Scientist: What is the target?

Colleague: A mycothiol-dependent enzyme of the maleylpyruvate isomerase family, from Nonomuraea, possibly just one domain of it.

Scientist: We have a 76-residue minibinder, and I'll begin with the sequences.

Target: MSSVMVPYAEQVALMDDLLAELSGPQWEAPIAGHGTVRGLVEHLAANDATVARFMGVRGTSGLPVHRRWREQAGGLLERVSTGSEVLLGVEVALAGARPARAPLRQALIQRTFETWTHADDIRAATDRSQEPPRPEHVHMIAEFGLALLPRAMREPRRDVSATVVLTGPGGGTWTIPLSPASGHVAVLVSAGAVDFCRLLANRRPPDSFPYAAEGDSALARDMISAAATLGCD

Starting binder: MKLLKRALERVLENNPDDEEAKKSTIYDFFKARGYTTTKDVKEQIEKMSVDKLKSLIRFFLKVFYEDDDFDFEDDD

Co-folded model of the target and the binder:
Amino acid sequence: MSSVMVPYAEQVALMDDLLAELSGPQWEAPIAGHGTVRGLVEHLAANDATVARFMGVRGTSGLPVHRRWREQAGGLLERVSTGSEVLLGVEVALAGARPARAPLRQALIQRTFETWTHADDIRAATDRSQEPPRPEHVHMIAEFGLALLPRAMREPRRDVSATVVLTGPGGGTWTIPLSPASGHVAVLVSAGAVDFCRLLANRRPPDSFPYAAEGDSALARDMISAAATLGCD
Amino acid sequence: MKLLKRALERVLENNPDDEEAKKSTIYDFFKARGYTTTKDVKEQIEKMSVDKLKSLIRFFLKVFYEDDDFDFEDDD
């Protein structure tokens, strides 16, 4: 069983439990951009189906969306857990993004990230406490977002790197090149790890996101703005 | 006609120790599924023992073709 599958399985289980607790009126609670909680779960199911089809998992019809989503996620988990590890390295089309391709491993990290983000959306819409992911999930999501960050920058940078220090459970320190050539560290950016995952999810406004910068503070501001564009709908 | 399914079956049946034929068939299957075979994936495949190559091919046959009612049960 691949280590990338454990966080996805855990987030699927948490979402499954959450959906099982919803009342009929709660399924109809409004969520911006998706109409209702039901609309958001339809969106999640569609995105999960895109990834699941690469592993031969077929969609089901005639079931309520909770069951359809759960069966798709279960099928994907089963197929990846029984498959060869080499399959995690093949590039597939990512869900929800315009023709973005990434290794299947990264597609599963994206599914973990989206599942957690949308569970929090549902909690907020139904007056439940929002929950940080486990530290291992935080670390995985942050690393995924930081790997994408250089390409999200509005303007390419030349010969510079940035160090990002994320504090709290699941945090760490990364030095990321902002150009193809290696370069000097122009800025150190520090922030809370869970807050950074919410920034990546576009659930924290970049203009009010709490961070500290040492060095090129304009570069830090650009990085925070770019991070907010990586998000989930 | 299921040429790719047959190619997977044939490479297990004919000359069971032929690693290069199995690798070639796996790459053909990846292309057909829309998988991009990266440099790292190719390196991993090239290092696989014949037993691992067989296991991967059997996984593809099970996962993508076992539930195909039109491919018959004679695929074993």

Where is the site?

Colleague: On a largely hydrophobic patch formed by the target's F54, M55, V86, L87 and V90, bordered by R53, R79, T82, E91 and R101. All structures and binding effects here are computed and would need testing in the lab. Each variant is compared with the template, the best design up to that point.

Scientist: What does N15I/Y27F/R33Q/F64L do to affinity?

Colleague: It sharply reduces predicted affinity. In the starting binder, R33 hydrogen-bonds to the target's R53 backbone and F64 rests on target M55 and G56, while N15 and Y27 make no lasting contact. The variant has no reliable pose, so the contacts can't identify a culprit.

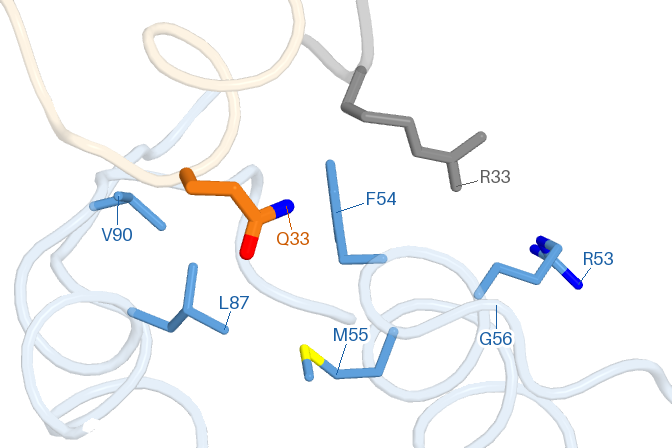
R33Q, overlaid on the earlier pose near target R53 and F54, with the old side chain gray, the new one orange and target residues blue. Here and below, any dashes link polar atoms that lie close in one sampled model; only those that persist from model to model count as bonds in the text.

Scientist: Does the F59W version have improved binding?

Colleague: Yes, predicted binding is greatly improved. In the binder's fourth helix, F59 lies against target M55, T82, G83 and L87. Tryptophan keeps those contacts, reaches R79 and hydrogen-bonds to T82. Its larger ring and NH donor probably suit this hydrophobic spot with a polar edge. This becomes the template.

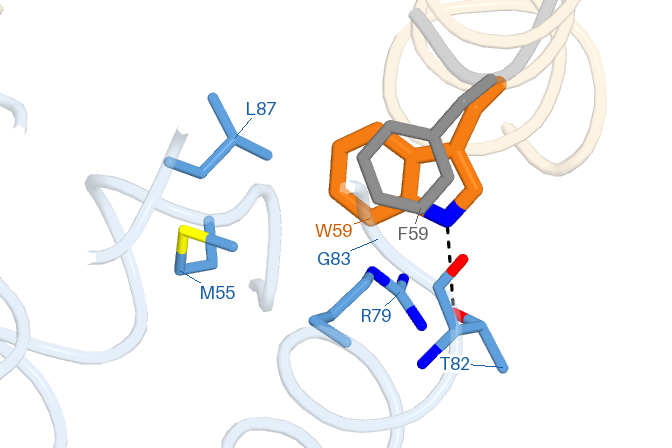
F59W among target M55, R79, T82, G83 and L87.

Scientist: What happens when R33Y/G34A/F64K/D69F is introduced?

Colleague: Computed affinity falls steeply, and no dependable pose emerges. The mutations replace binder residues that meet the target's R53, R101 and M55, along with D69, which has no regular partner. Any of them could be responsible.

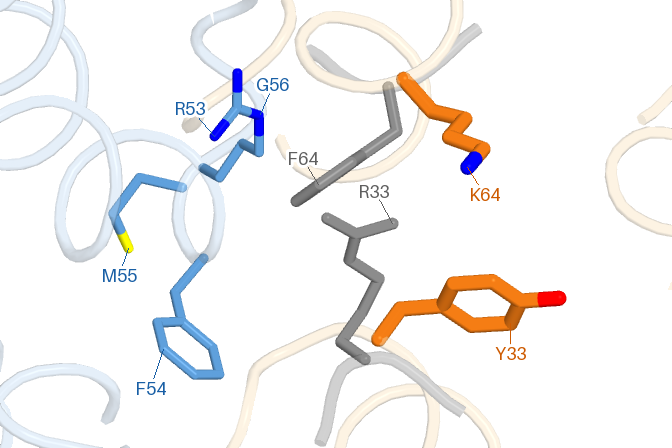
F64K and R33Y, overlaid on the earlier pose beside target R53, F54, M55 and G56.

Scientist: Would the F30M variant outcompete the template?

Colleague: Plausibly not; they look evenly matched in the predictions. F30, in the binder's second helix, covers target L87 and V90, whereas methionine holds only V90. Binder R33 also loses its hydrogen bond to target R53, at no evident cost. We keep phenylalanine.

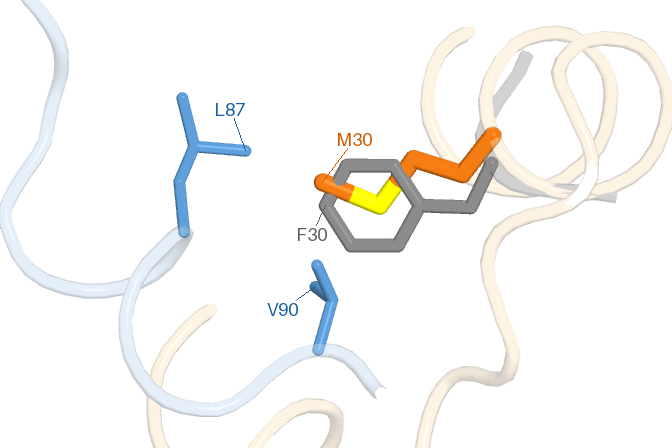
F30M beside target L87 and V90.

Scientist: Does K22L/G34E/Y35M/E66D improve or worsen binding?

Colleague: It improves predicted binding. In the binder's loop, E34 keeps glycine's backbone hydrogen bond to target R101. M35 covers target F54, V90 and V92 as tyrosine does, though without the hydrogen bond to F54. Binder positions 22 and 66 stay off the interface. An acid near arginine may help, but the contacts don't explain the gain or single out a mutation. All four enter the template.

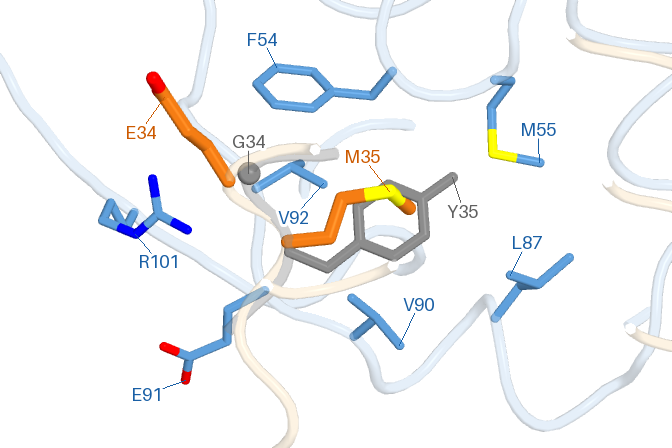
Y35M and G34E near target F54, V90, V92 and R101.

Scientist: Is Q44E/K54R/F64L/F72K likely to make the binder stickier?

Colleague: No, modelled binding is about unchanged. The template's F64 touches target F54, M55 and G56 and makes a backbone hydrogen bond to R58; leucine gives all that up. E44 only grazes target V86, where glutamine sits snugly, and binder positions 54 and 72 stay clear. New hydrogen bonds from binder R33 and W59 may compensate. The template stays.

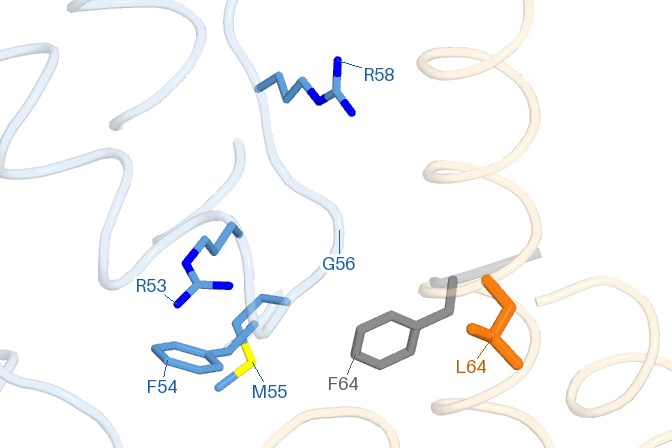
F64L near target F54, M55, G56 and R58.

Scientist: What does W59F do to affinity?

Colleague: It reduces predicted affinity. Phenylalanine still meets target M55, T82, G83 and L87, but loses the R79 contact and the T82 hydrogen bond. This isolated reversal supports the idea that tryptophan's reach and donor matter, so W59 remains.

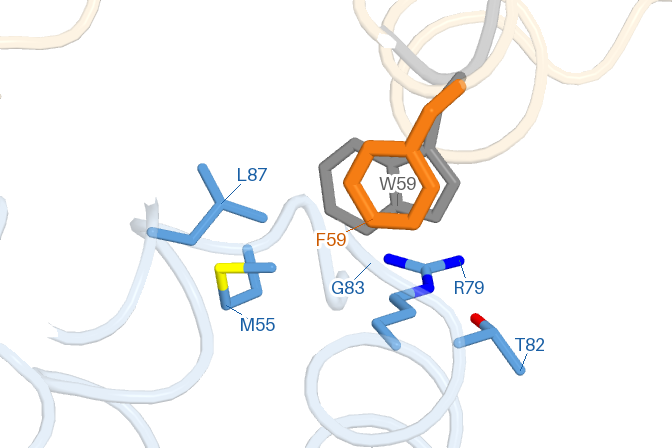
W59F among target M55, R79, T82, G83 and L87.

Scientist: Does the I45T version bind better than the template?

Colleague: No, computed binding is on a par. I45, in the binder's third helix, leans on target V86. The smaller, polar threonine hardly reaches it, and binder M48 lets go too, while T36 gains contact with target E91. Packing around V86 seems forgiving, but I45 stays.

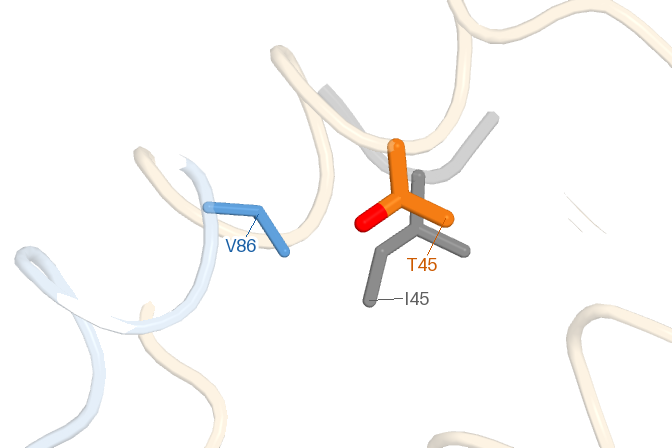
I45T next to target V86.

Scientist: What happens to affinity with R33Y/E34V/Y65E/F72W?

Colleague: Predicted affinity falls a long way. Binder positions 33 and 34 lose their hydrogen bonds to target R53 and R101, leaving only faint contacts. Position 65 stops brushing target R58, and 72 remains uninvolved. Replacing charged residues with more hydrophobic ones along this arginine-lined rim may be costly, though no mutation is isolated.

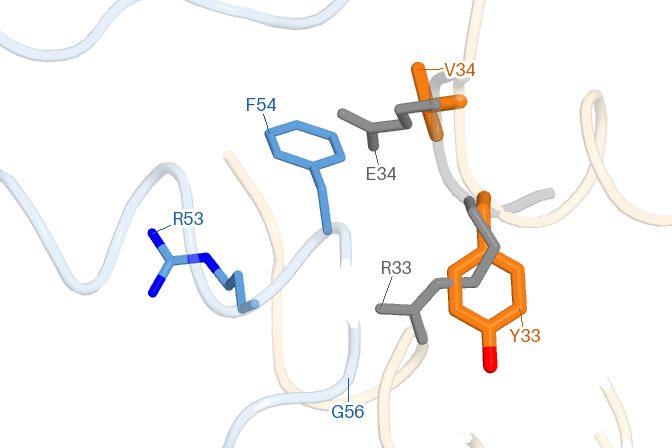
R33Y and E34V near target R53, F54 and G56.

Scientist: Would F30M/E34Y/M35A/F64Y outcompete the template?

Colleague: No, it is expected to lose badly. The binder's loop appears to rearrange: Y34 takes up the target's F54, L87 and V90, while A35 leaves the hydrophobic patch for R101. Binder positions 34 and 36 both lose their hydrogen bonds to that arginine. M30 makes only glancing contact, Y64 trades the bond to target R58 for one to F54, and binder W59 parts from target M55. The damage may well be shared.

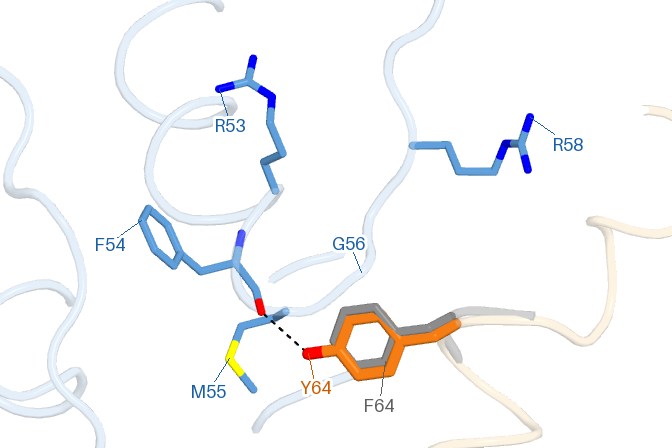
F64Y near target F54, M55, G56 and R58.

Scientist: Can you tell me whether E34N/M35W/M48F/L56H improves or worsens binding?

Colleague: It worsens predicted binding considerably. Locally, things look reasonable: binder N34 keeps the bond to target R101, W35 hydrogen-bonds to target F54, F48 stays on target V86, and H56 gains a bond to target S84. But binder W59 loses target M55 and R79. Perhaps the bulkier rings shift the binder and unseat it.

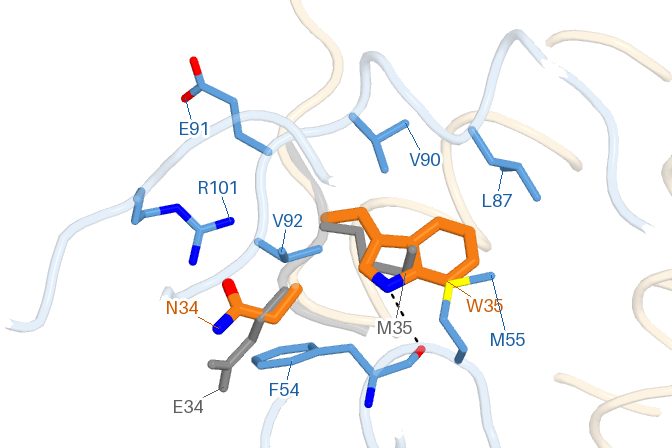
M35W and E34N near target F54, L87, V90 and R101.

Scientist: Is F30M likely to make the current template stickier?

Colleague: No, the prediction is again essentially unchanged. Methionine keeps target V90 and drops L87, which binder F60 picks up. Binder E34 gains a salt bridge to target R53, while M35 loses target F54. These shifts may cancel, and F30 stays.

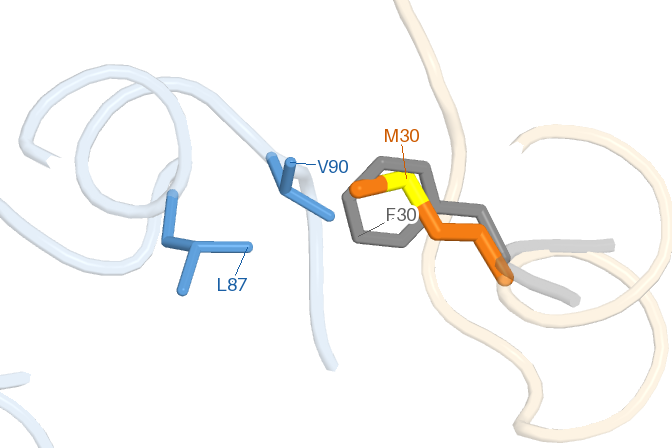
F30M with target L87 and V90.

Scientist: What does Y27F/D28A/F64L/F72K do to affinity?

Colleague: It leaves computed affinity about where it is, so nothing carries forward. Binder positions 27, 28 and 72 are off the interface. L64 again abandons the target's F54 to R58 stretch, while binder R33 and W59 gain hydrogen bonds. Tolerance of Y27F and F64L points toward N15I or R33Q in the first variant's collapse, although the template differs.

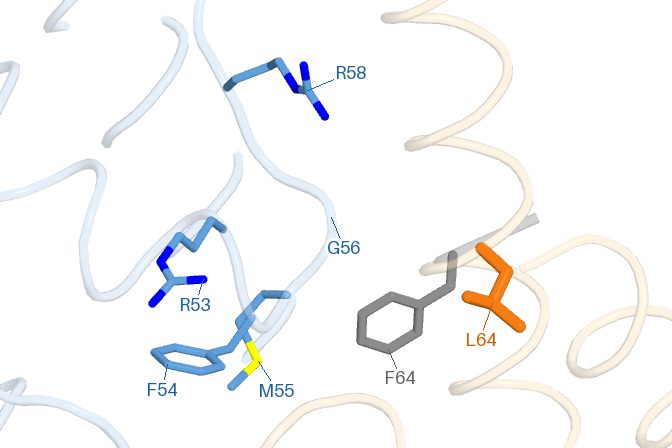
F64L beside target F54, M55, G56 and R58.

Scientist: Does the E34D/W59Y/V63L/F64P version have improved binding?

Colleague: No, predicted binding declines severely. Binder D34 adds a salt bridge to target R101, and L63 keeps valine's contact with target R79. However, Y59 hydrogen-bonds to the R79 backbone instead of T82, and P64 leaves the target's F54 to R58 stretch for R79. Losing tryptophan and putting proline in a helix are both plausible causes.

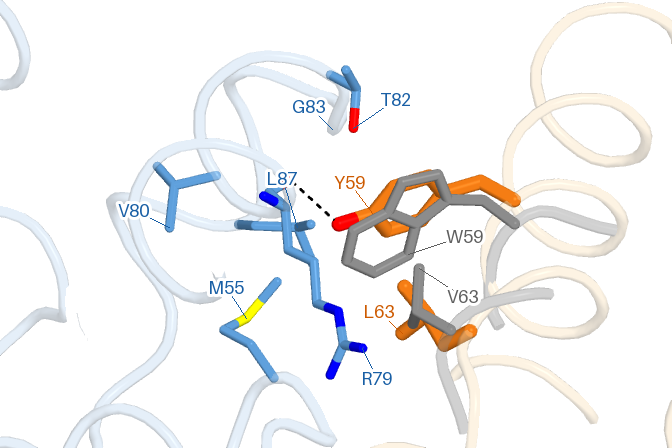
W59Y and V63L near target M55, R79, T82 and L87.

Scientist: What happens when F72W is introduced alone?

Colleague: Modelled affinity holds steady. Neither ring, in the binder's tail, makes lasting contact with the target. That also makes F72W an unlikely cause of the earlier loss with R33Y/E34V/Y65E/F72W. We keep F72.

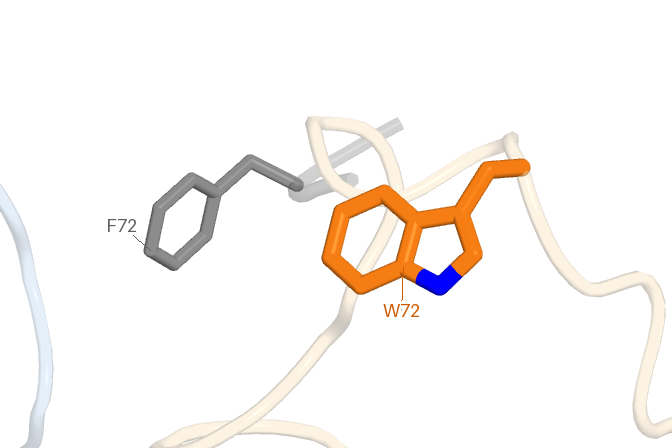
F72W, with the old binder overlaid on the new pose and no target residue near enough to draw.

Scientist: Would L56Y outcompete the template?

Colleague: No, it is predicted to lose by a wide margin. L56, in the binder's fourth helix, only skims target S84 and V86. Tyrosine presses on S84 and L87, but binder W59 loses target M55 and binder F64 loses target F54. A ring here probably wedges the helix out of place, which would also fit the variant containing L56H.

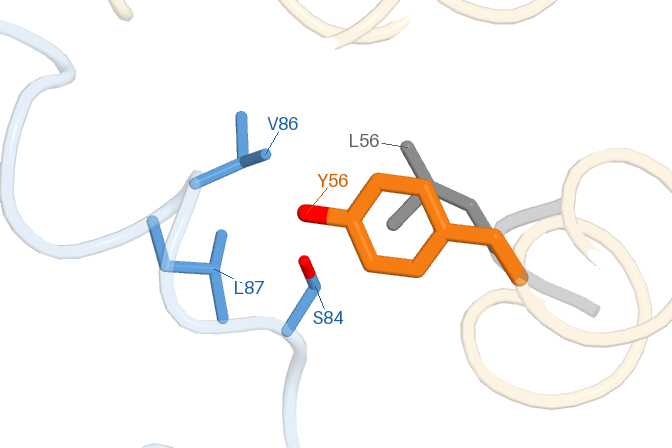
L56Y beside target S84, V86 and L87.

Scientist: Does E19P/F30M/I45V/F72K improve or worsen binding?

Colleague: Neither; the prediction looks neutral, and the template stays. Binder M30 again holds target V90 while F60 takes over L87, and the shorter V45 scarcely meets target V86. Binder positions 19 and 72 make no persistent contact.

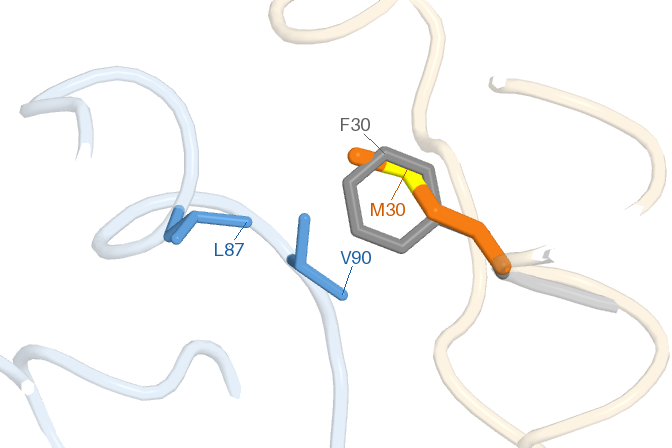
F30M against target L87 and V90.

Scientist: Which design is best overall?

Colleague: The one carrying K22L/G34E/Y35M/F59W/E66D. It has a confidently modelled interface and is predicted to bind far better than the start.

Final binder: MKLLKRALERVLENNPDDEEALKSTIYDFFKAREMTTTKDVKEQIEKMSVDKLKSLIRWFLKVFYDDDDFDFEDDD

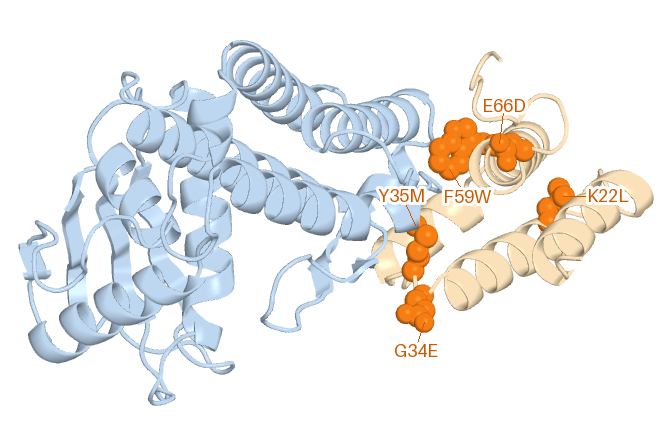
The final complex, with the target pale blue, the binder pale orange and side chains changed from the start as orange spheres.

Scientist: So what does this target want from a binder?

Colleague: Above all, the predictions favor tryptophan at binder position 59, lying across target M55, R79, G83 and L87 and hydrogen-bonding to T82. They also favor hydrophobic side chains at binder positions 30, 35 and 41 around target V90: phenylalanine or methionine at 30, with methionine and valine at the other two in the best design. The binder's loop holds the rim, with E34 and T36 bonding to target R101 and the T36 backbone pairing with target E91. Keeping R33 looks prudent, although it never changes alone.

Binder position 45 tolerates smaller residues, 64 can take leucine, and 72 seems indifferent. The predictions argue against a smaller ring at 59, a bulky ring at 56 and, less certainly, proline at 64 or hydrophobic replacements at 33 and 34. New contacts appear to be a poor bargain whenever binder W59 loses its hold on target M55.